The target is a bacterial FeS cluster biogenesis domain-containing protein.

Target sequence: MTQATQPAKGIMMTEAALKHVLELRDKHGKDLCLRVGVKGGGCSGMSYTMDFEDPANIRPDDEVFDYDGFKVVSDPKSMLYIYGLVLDYSNALIGGGFKFMNPNATQTCGCGTSFSA

Starting minibinder: APPMSPRELRRVMNWLFRDLQRIIDEGDEDMDYEMVIRNWDRILRENGGSEAQRRELRRLHRRV

In silico complex, binder last:
Amino acid sequence: MTQATQPAKGIMMTEAALKHVLELRDKHGKDLCLRVGVKGGGCSGMSYTMDFEDPANIRPDDEVFDYDGFKVVSDPKSMLYIYGLVLDYSNALIGGGFKFMNPNATQTCGCGTSFSA
Amino acid sequence: APPMSPRELRRVMNWLFRDLQRIIDEGDEDMDYEMVIRNWDRILRENGGSEAQRRELRRLHRRV
């Protein structure tokens, strides 16, 4: 697991996660941003959401994080839950995929996947 | 992640207090205020939060 060197704040992505998000974006089309948030549900009562979105839908009160021109956005309410989130990606054969390492989540249903992706 | 500097922590907590206060005032019934406040209390402990910051978080907690 490799994390880019950054101060702890907002929503962060490891190099592995950024690579895979960009691969998925390319399947959907150019210039999409990634909206990361939470909703009710899941094993511990909250689920992570990830959706590609037209940047025109970014609102003035959204938090925007730039990764070399690729934007990750989240609404203010979601940010209260997920400030400090590190999005990672694993190639593991079992349990692989995107990993949500959220320091604000105190109860999880597994290896940090209490929020659905 | 490494601990936030006092300056970074102050900026982040001011943002939190503004946004959480607004949402409390709006009366958002879907918000899990206990989860949010508990997790931010942990962030304050891990980053050396001031007594003033901890007191303000407790004030917001009492409103929910």
């Amino acid at each position: 697991m490799t994390q880019a060197t950054q101060p702890a704040k907002g929503i962060m992505m490891t190099e592995a996660a950024l690579k895979h998000v960009l691969e998925l974006r390319d399947k959907h089309g150019k210039d999409l941003c990634l909206r990361v948030g939470v909703k009710g549900g899941g094993c511990s009562g909250m689920s992570y959401t990830m959706d590609f979105e037209d940047p025109a839908n970014i609102r003035p009160d959204d938090e925007v994080f730039d990764y070399d021109g690729f934007k990750v956005v989240s609404d203010p309410k979601s940010m209260l839950y997920i400030y400090g989130l590190v999005l990672d990606y694993s190639n593991a054969l079992i349990g692989g995929g995107f990993k949500f390492m959220n320091p604000n989540a105190t109860q999880t249903c597994g290896c940090g996947t209490s929020f659905s992706a | 992640a490494p601990p936030m500097s006092p300056r970074e922590l102050r900026r982040v907590m001011n943002w939190l207090f503004r946004d959480l206060q607004r949402i409390i005032d709006e009366g958002d019934e879907d918000m899990d205020y206990e989860m949010v406040i508990r997790n931010w209390d942990r962030i304050l402990r891990e980053n050396g939060g001031s007594e003033a910051q901890r007191r303000e978080l407790r004030r917001l907690h009492r409103r929910v």

All structures and binding effects below were predicted by a model, and experiments might show something different.

The first mutant combined A1S and D19L and gave a large predicted gain, becoming the reference. The starting design could not be placed reliably on the target, but now Leu19, in the binder's first helix, rested against the target's Pro76 and Leu80. Ser1 made no lasting contact, so removing a charge beside this nonpolar patch was the likelier cause.

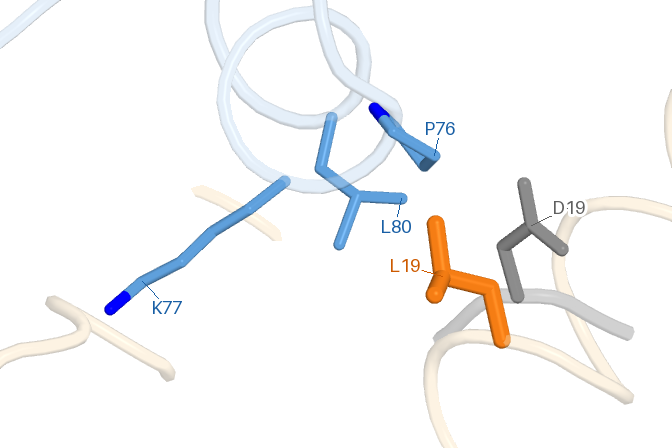
D19L beside target residues Pro76, Lys77 and Leu80, with the old side chain in gray, the new one in orange and the target's residues in blue. In every panel, a dashed line is a polar contact in that particular model; the description keeps to bonds found in a majority of the models.

P3D with M31D was predicted to bind much more weakly. In the reference, Pro3 only grazed the target's Lys9, while Met31, in the loop between the binder's helices, lay against the target's Lys77, Leu80 and Tyr81. The mutant had no dependable binding position, plausibly because a short, charged aspartate could not replace methionine on that largely nonpolar surface.

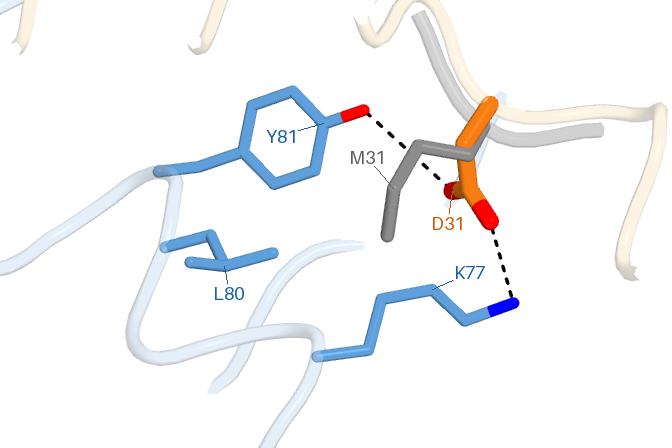
M31D with the target's Lys77, Leu80 and Tyr81.

W15R and W40L brought a predicted gain, and both were kept. In the first helix, Trp15 had touched the target's Met79 and hydrogen-bonded to Glu63. Arg15 formed a salt bridge with Glu63 and a hydrogen bond to the Asp61 backbone, a natural match for this acidic stretch. In the second helix, Leu40 gave up tryptophan's hydrogen bond to the target's Leu80 backbone and its contact with Tyr83. The binder also shifted, bringing its Leu16 onto Leu80, so neither edit could take sole credit.

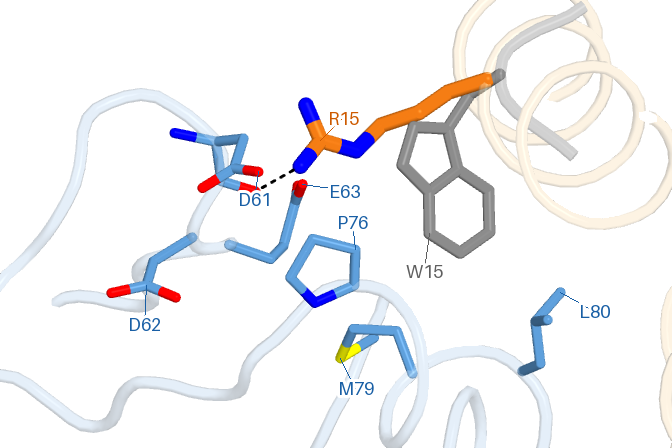
W15R with target residues including Asp61, Asp62, Glu63 and Met79.

Pairing R38D with L40Y caused a large predicted loss. Arg38 had contacted the target's Asn104, whereas Asp38 found no regular partner. Tyr40 leaned on the target's Leu80, but the binder moved, pulling its Leu16 off that residue and breaking Arg15's bond to Asp61. Either the charge reversal or the added bulk could have been responsible.

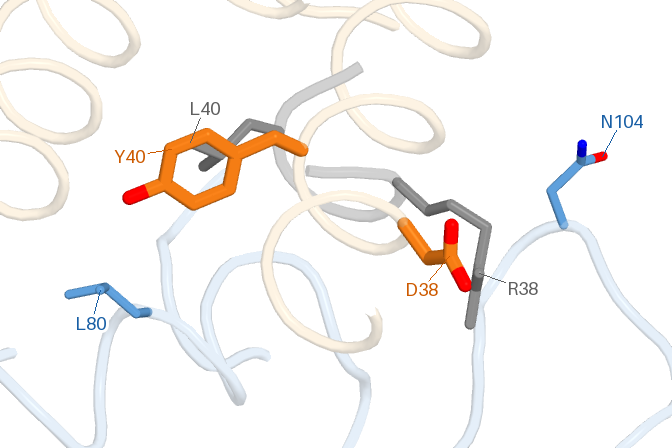
R38D and L40Y with the target's Leu80 and Asn104.

P6K and N14E left predicted binding about the same, and the reference stood. Neither first-helix position engaged the target before or after, which probably explained why new charges mattered so little.

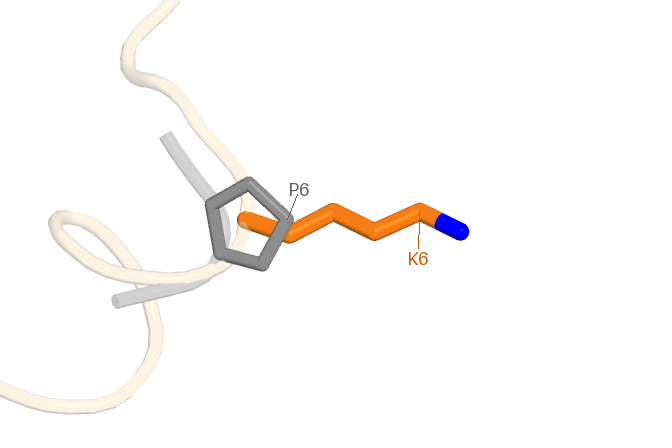
P6K, with no target residue near enough to draw.

The mutant carrying M35V and I43W was predicted to bind more weakly. Both second-helix positions kept their target partners, Tyr81 and Tyr83 respectively, while Val35 added Ala117 and Trp43 hydrogen-bonded to Asn104. However, the binder shifted, and again its Arg15 lost Asp61 and its Leu16 lost Leu80. Accommodating the bulky tryptophan may have cost more than the new contacts returned.

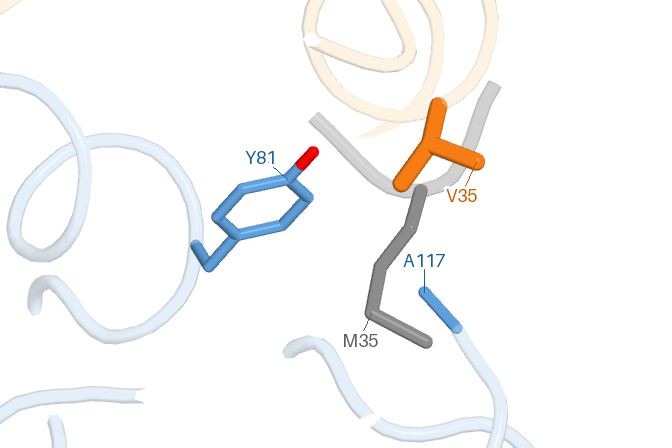
M35V with the target's Tyr81 and Ala117.

N14D plus L19N produced a predicted gain and became the reference. Asp14 made no lasting contact, and Asn19 stayed against the target's Pro76 but left Leu80. Elsewhere, the binder's Arg15 added a hydrogen bond to the Asp62 backbone, while its second helix lost bonds to Asn104 and Tyr83. These changes did not clearly explain the gain, though position 19 evidently did not require a hydrophobic side chain.

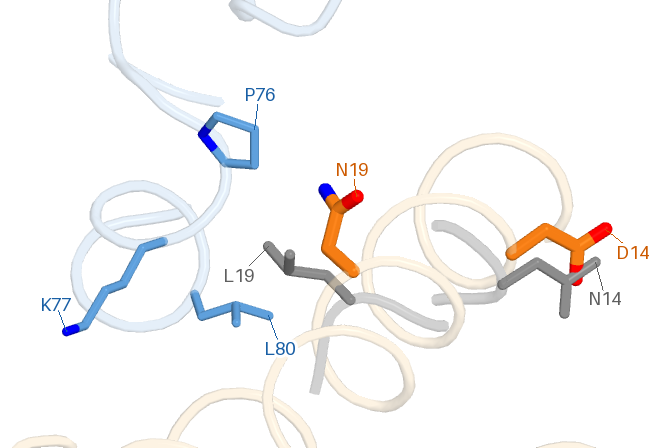
L19N and N14D with the target's Pro76, Lys77 and Leu80.

With I23Y and E34R, predicted binding was essentially unchanged. Tyr23 preserved isoleucine's contact with the target's Lys77, hydrogen-bonded to its backbone and reached Leu80. The binder's Met31 lost Tyr81, perhaps offsetting those additions, and position 34 stayed off the interface.

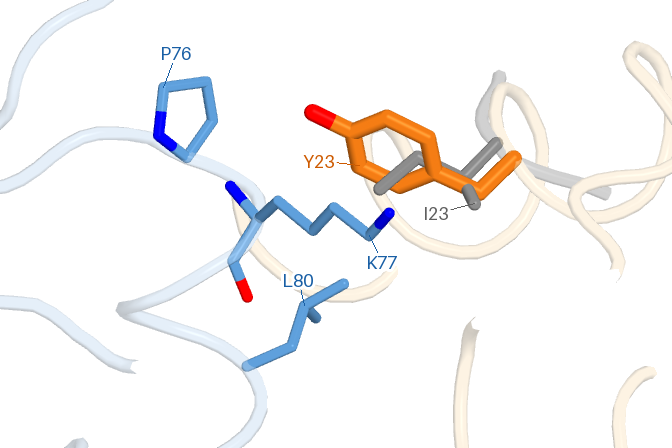
I23Y with the target's Pro76, Lys77 and Leu80.

L20E together with D32V led to a large predicted loss. Leu20, in the first helix, had packed against the target's Leu80, and the loop residue Asp32 had met Tyr81 through packing and a backbone hydrogen bond. The mutant could not be placed reliably. Burying a charge against leucine was a plausible cause, as was distorting the loop with a branched valine.

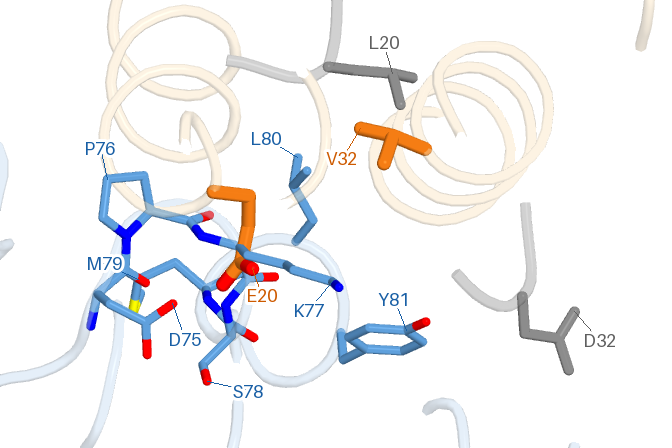
L20E and D32V overlaid on the reference pose, with target residues including Leu80 and Tyr81.

Q21E and D30E made no appreciable difference to predicted binding. Position 21 had no regular target partner in either form. In the loop, Asp30 had only brushed the target's Tyr81, and the longer glutamate kept the same charge while adding equally faint contacts with Gly41 and Gly42.

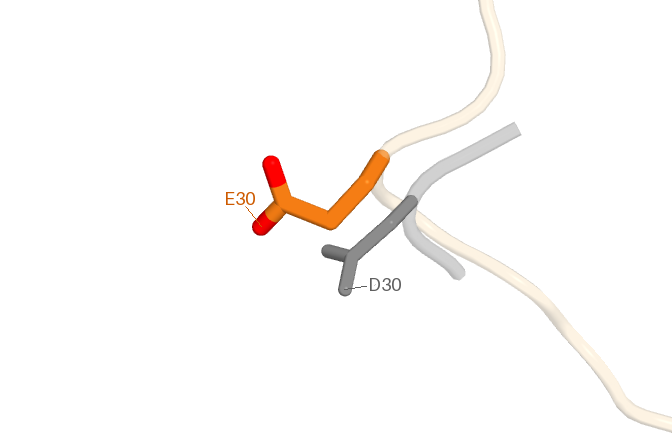
D30E, with no target residue close enough to show.

Combining I23K and N39D gave a mutant predicted to bind far more weakly. Ile23 had rested on the target's Lys77, while Asn39 had hydrogen-bonded to the backbone of Leu80 and Tyr81 and touched Asn104. No convincing binding position remained. Lys23 may have repelled Lys77, and aspartate lacks the amide that lets asparagine donate hydrogen bonds to backbone carbonyls.

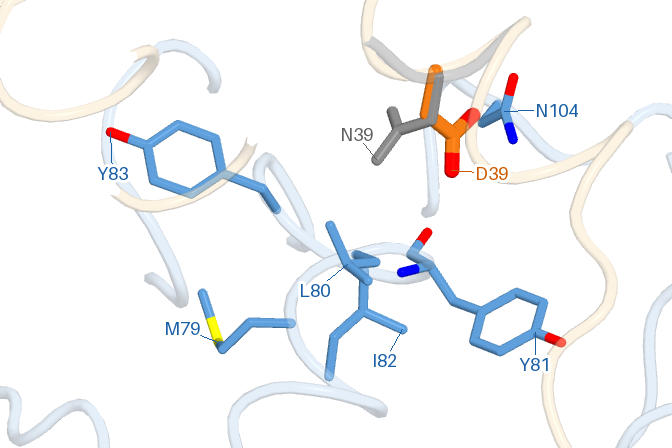
N39D overlaid on the reference pose, with target residues including Leu80, Tyr81 and Asn104.

Predicted binding held steady with M35I and R42I. Ile35 kept the target's Tyr81 but lost methionine's contact with Met46 and the backbone bond to Asn104. Position 42 traded the target's Pro103 for Asn104, and the binder's Leu16 picked up Met79. These exchanges apparently balanced out.

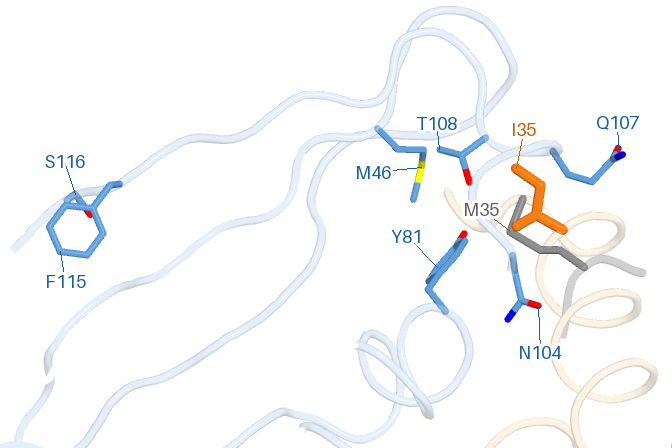
M35I with target residues including Met46, Tyr81 and Asn104.

D28E and R38K were neutral for predicted binding. Both edits preserved charge. In the loop, Glu28 maintained aspartate's salt bridge with the target's Lys77, and Lys38 skimmed Asn104 just as arginine had.

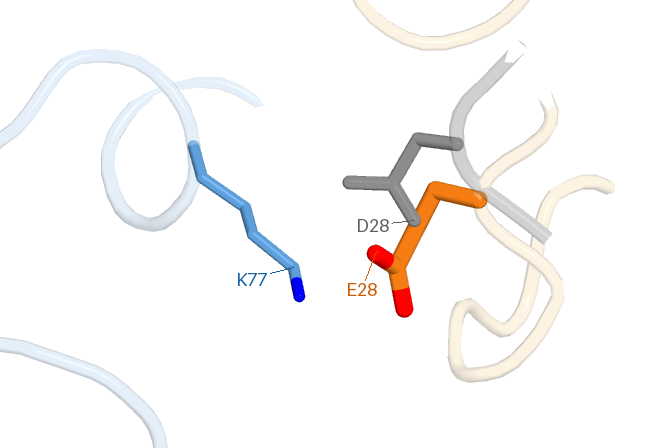
D28E with the target's Lys77.

When D28E was paired with L40K, the result was a large predicted loss. The mutant had no reliable placement, and since Glu28 had just been tolerated, suspicion fell on Lys40. Leu40 made no lasting target contact in the reference, so lost contacts offered no explanation. A charge there may have disturbed packing between the binder's helices.

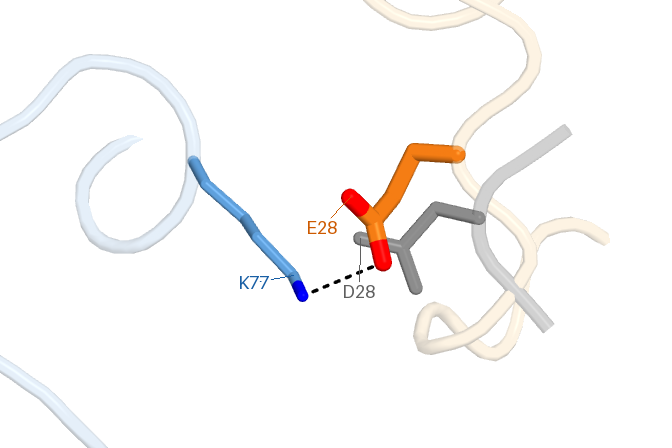
D28E beside target residue Lys77.

R11Q with N39S was predicted to bind about as well as the reference. Gln11 lost only a marginal contact with the target's Glu63. Ser39 still touched Asn104 but dropped asparagine's hydrogen bonds to the Leu80 and Tyr81 backbone. Those bonds thus looked dispensable, suggesting that the earlier loss with I23K and N39D owed more to introducing charge.

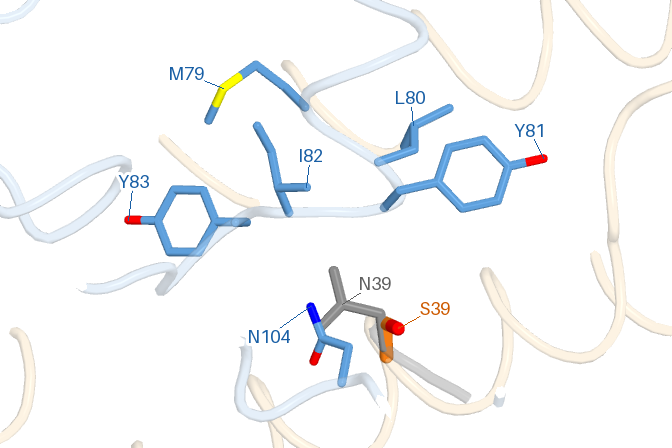
N39S with target residues including Leu80, Tyr81 and Asn104.

R42T and N47F resulted in a predicted loss. Thr42 moved from the target's Pro103 to Asn104, as isoleucine had done without penalty, and position 47 remained out of contact. Farther away, the binder's Met4 lost Tyr83 and its Arg15 lost the backbone bonds to Asp61 and Asp62. The cost may have been indirect, and could not be assigned to either edit.

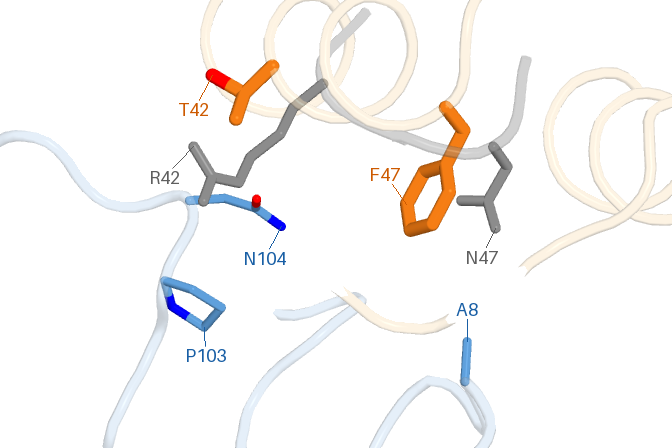
R42T and N47F with the target's Ala8, Pro103 and Asn104.

For M35V with V36F, the prediction was much weaker binding. Val35 touched the target's Tyr81 and Ala117, losing Met46 and Asn104, while Phe36 kept valine's partners, Leu80 and Tyr81. Despite new contacts elsewhere, the binder's Asp32 lost its backbone hydrogen bond with Tyr81. The aromatic ring may have crowded a site that suited valine.

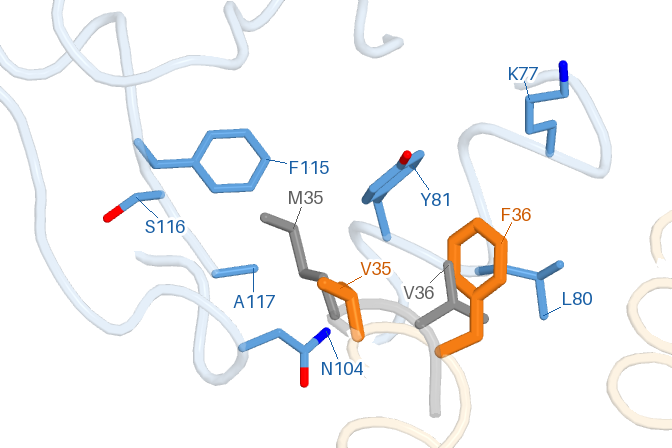
M35V and V36F with target residues including Leu80, Tyr81 and Ala117.

P2V and M35V left predicted binding roughly level. Val2 only grazed the target's Met1, and Val35 lost Met46 but retained Tyr81 and the backbone bond to Asn104. This tolerance pointed to I43W and V36F as the likelier causes of the earlier losses involving M35V.

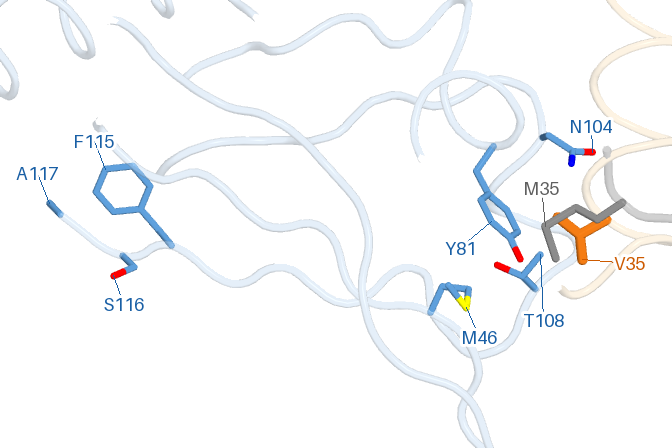
M35V with target residues including Met46, Tyr81 and Asn104.

The best design overall carried A1S, N14D, W15R, D19N and W40L relative to the start. It was predicted to bind far more tightly than the starting design, with a confidently modelled interface.

Final sequence: SPPMSPRELRRVMDRLFRNLQRIIDEGDEDMDYEMVIRNLDRILRENGGSEAQRRELRRLHRRV

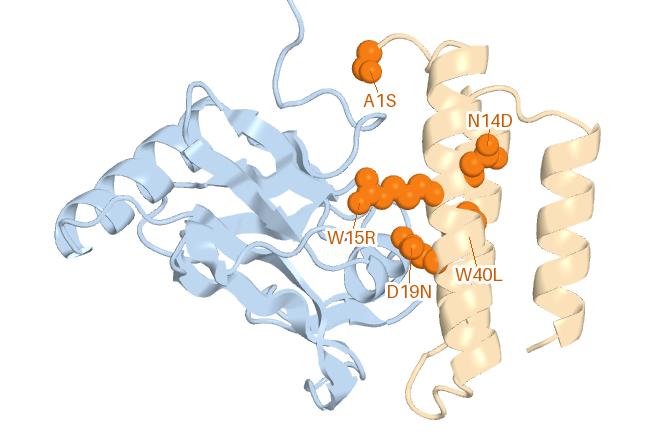
The final complex, with the target in pale blue, the binder in pale orange and side chains that differ from the start as orange spheres.

The predictions favored a binder that covered the target's Leu80, Tyr81 and Tyr83 with nonpolar side chains, supplied by Met4, Val12, Leu16, Leu20, Met31, Met35, Val36 and Ile43. Around that patch, they favored complementary charges, with the binder's Arg15 facing the target's Asp61 to Glu63 and an acidic residue at binder position 28 facing Lys77. The binder's Ile23 also rested on Lys77, and its Asp32 held the loop against Tyr81.

Several binder positions accepted more than one uncharged residue: asparagine or leucine at 19, isoleucine or tyrosine at 23, methionine, isoleucine or valine at 35, and asparagine or serine at 39. Because edits came in pairs, individual warnings remained inferences. The predictions argued against acidic residues at 19, 20, 31, 38 and 39, lysine at 23 or 40, valine at 32, and large aromatic rings at 36, 40 or 43.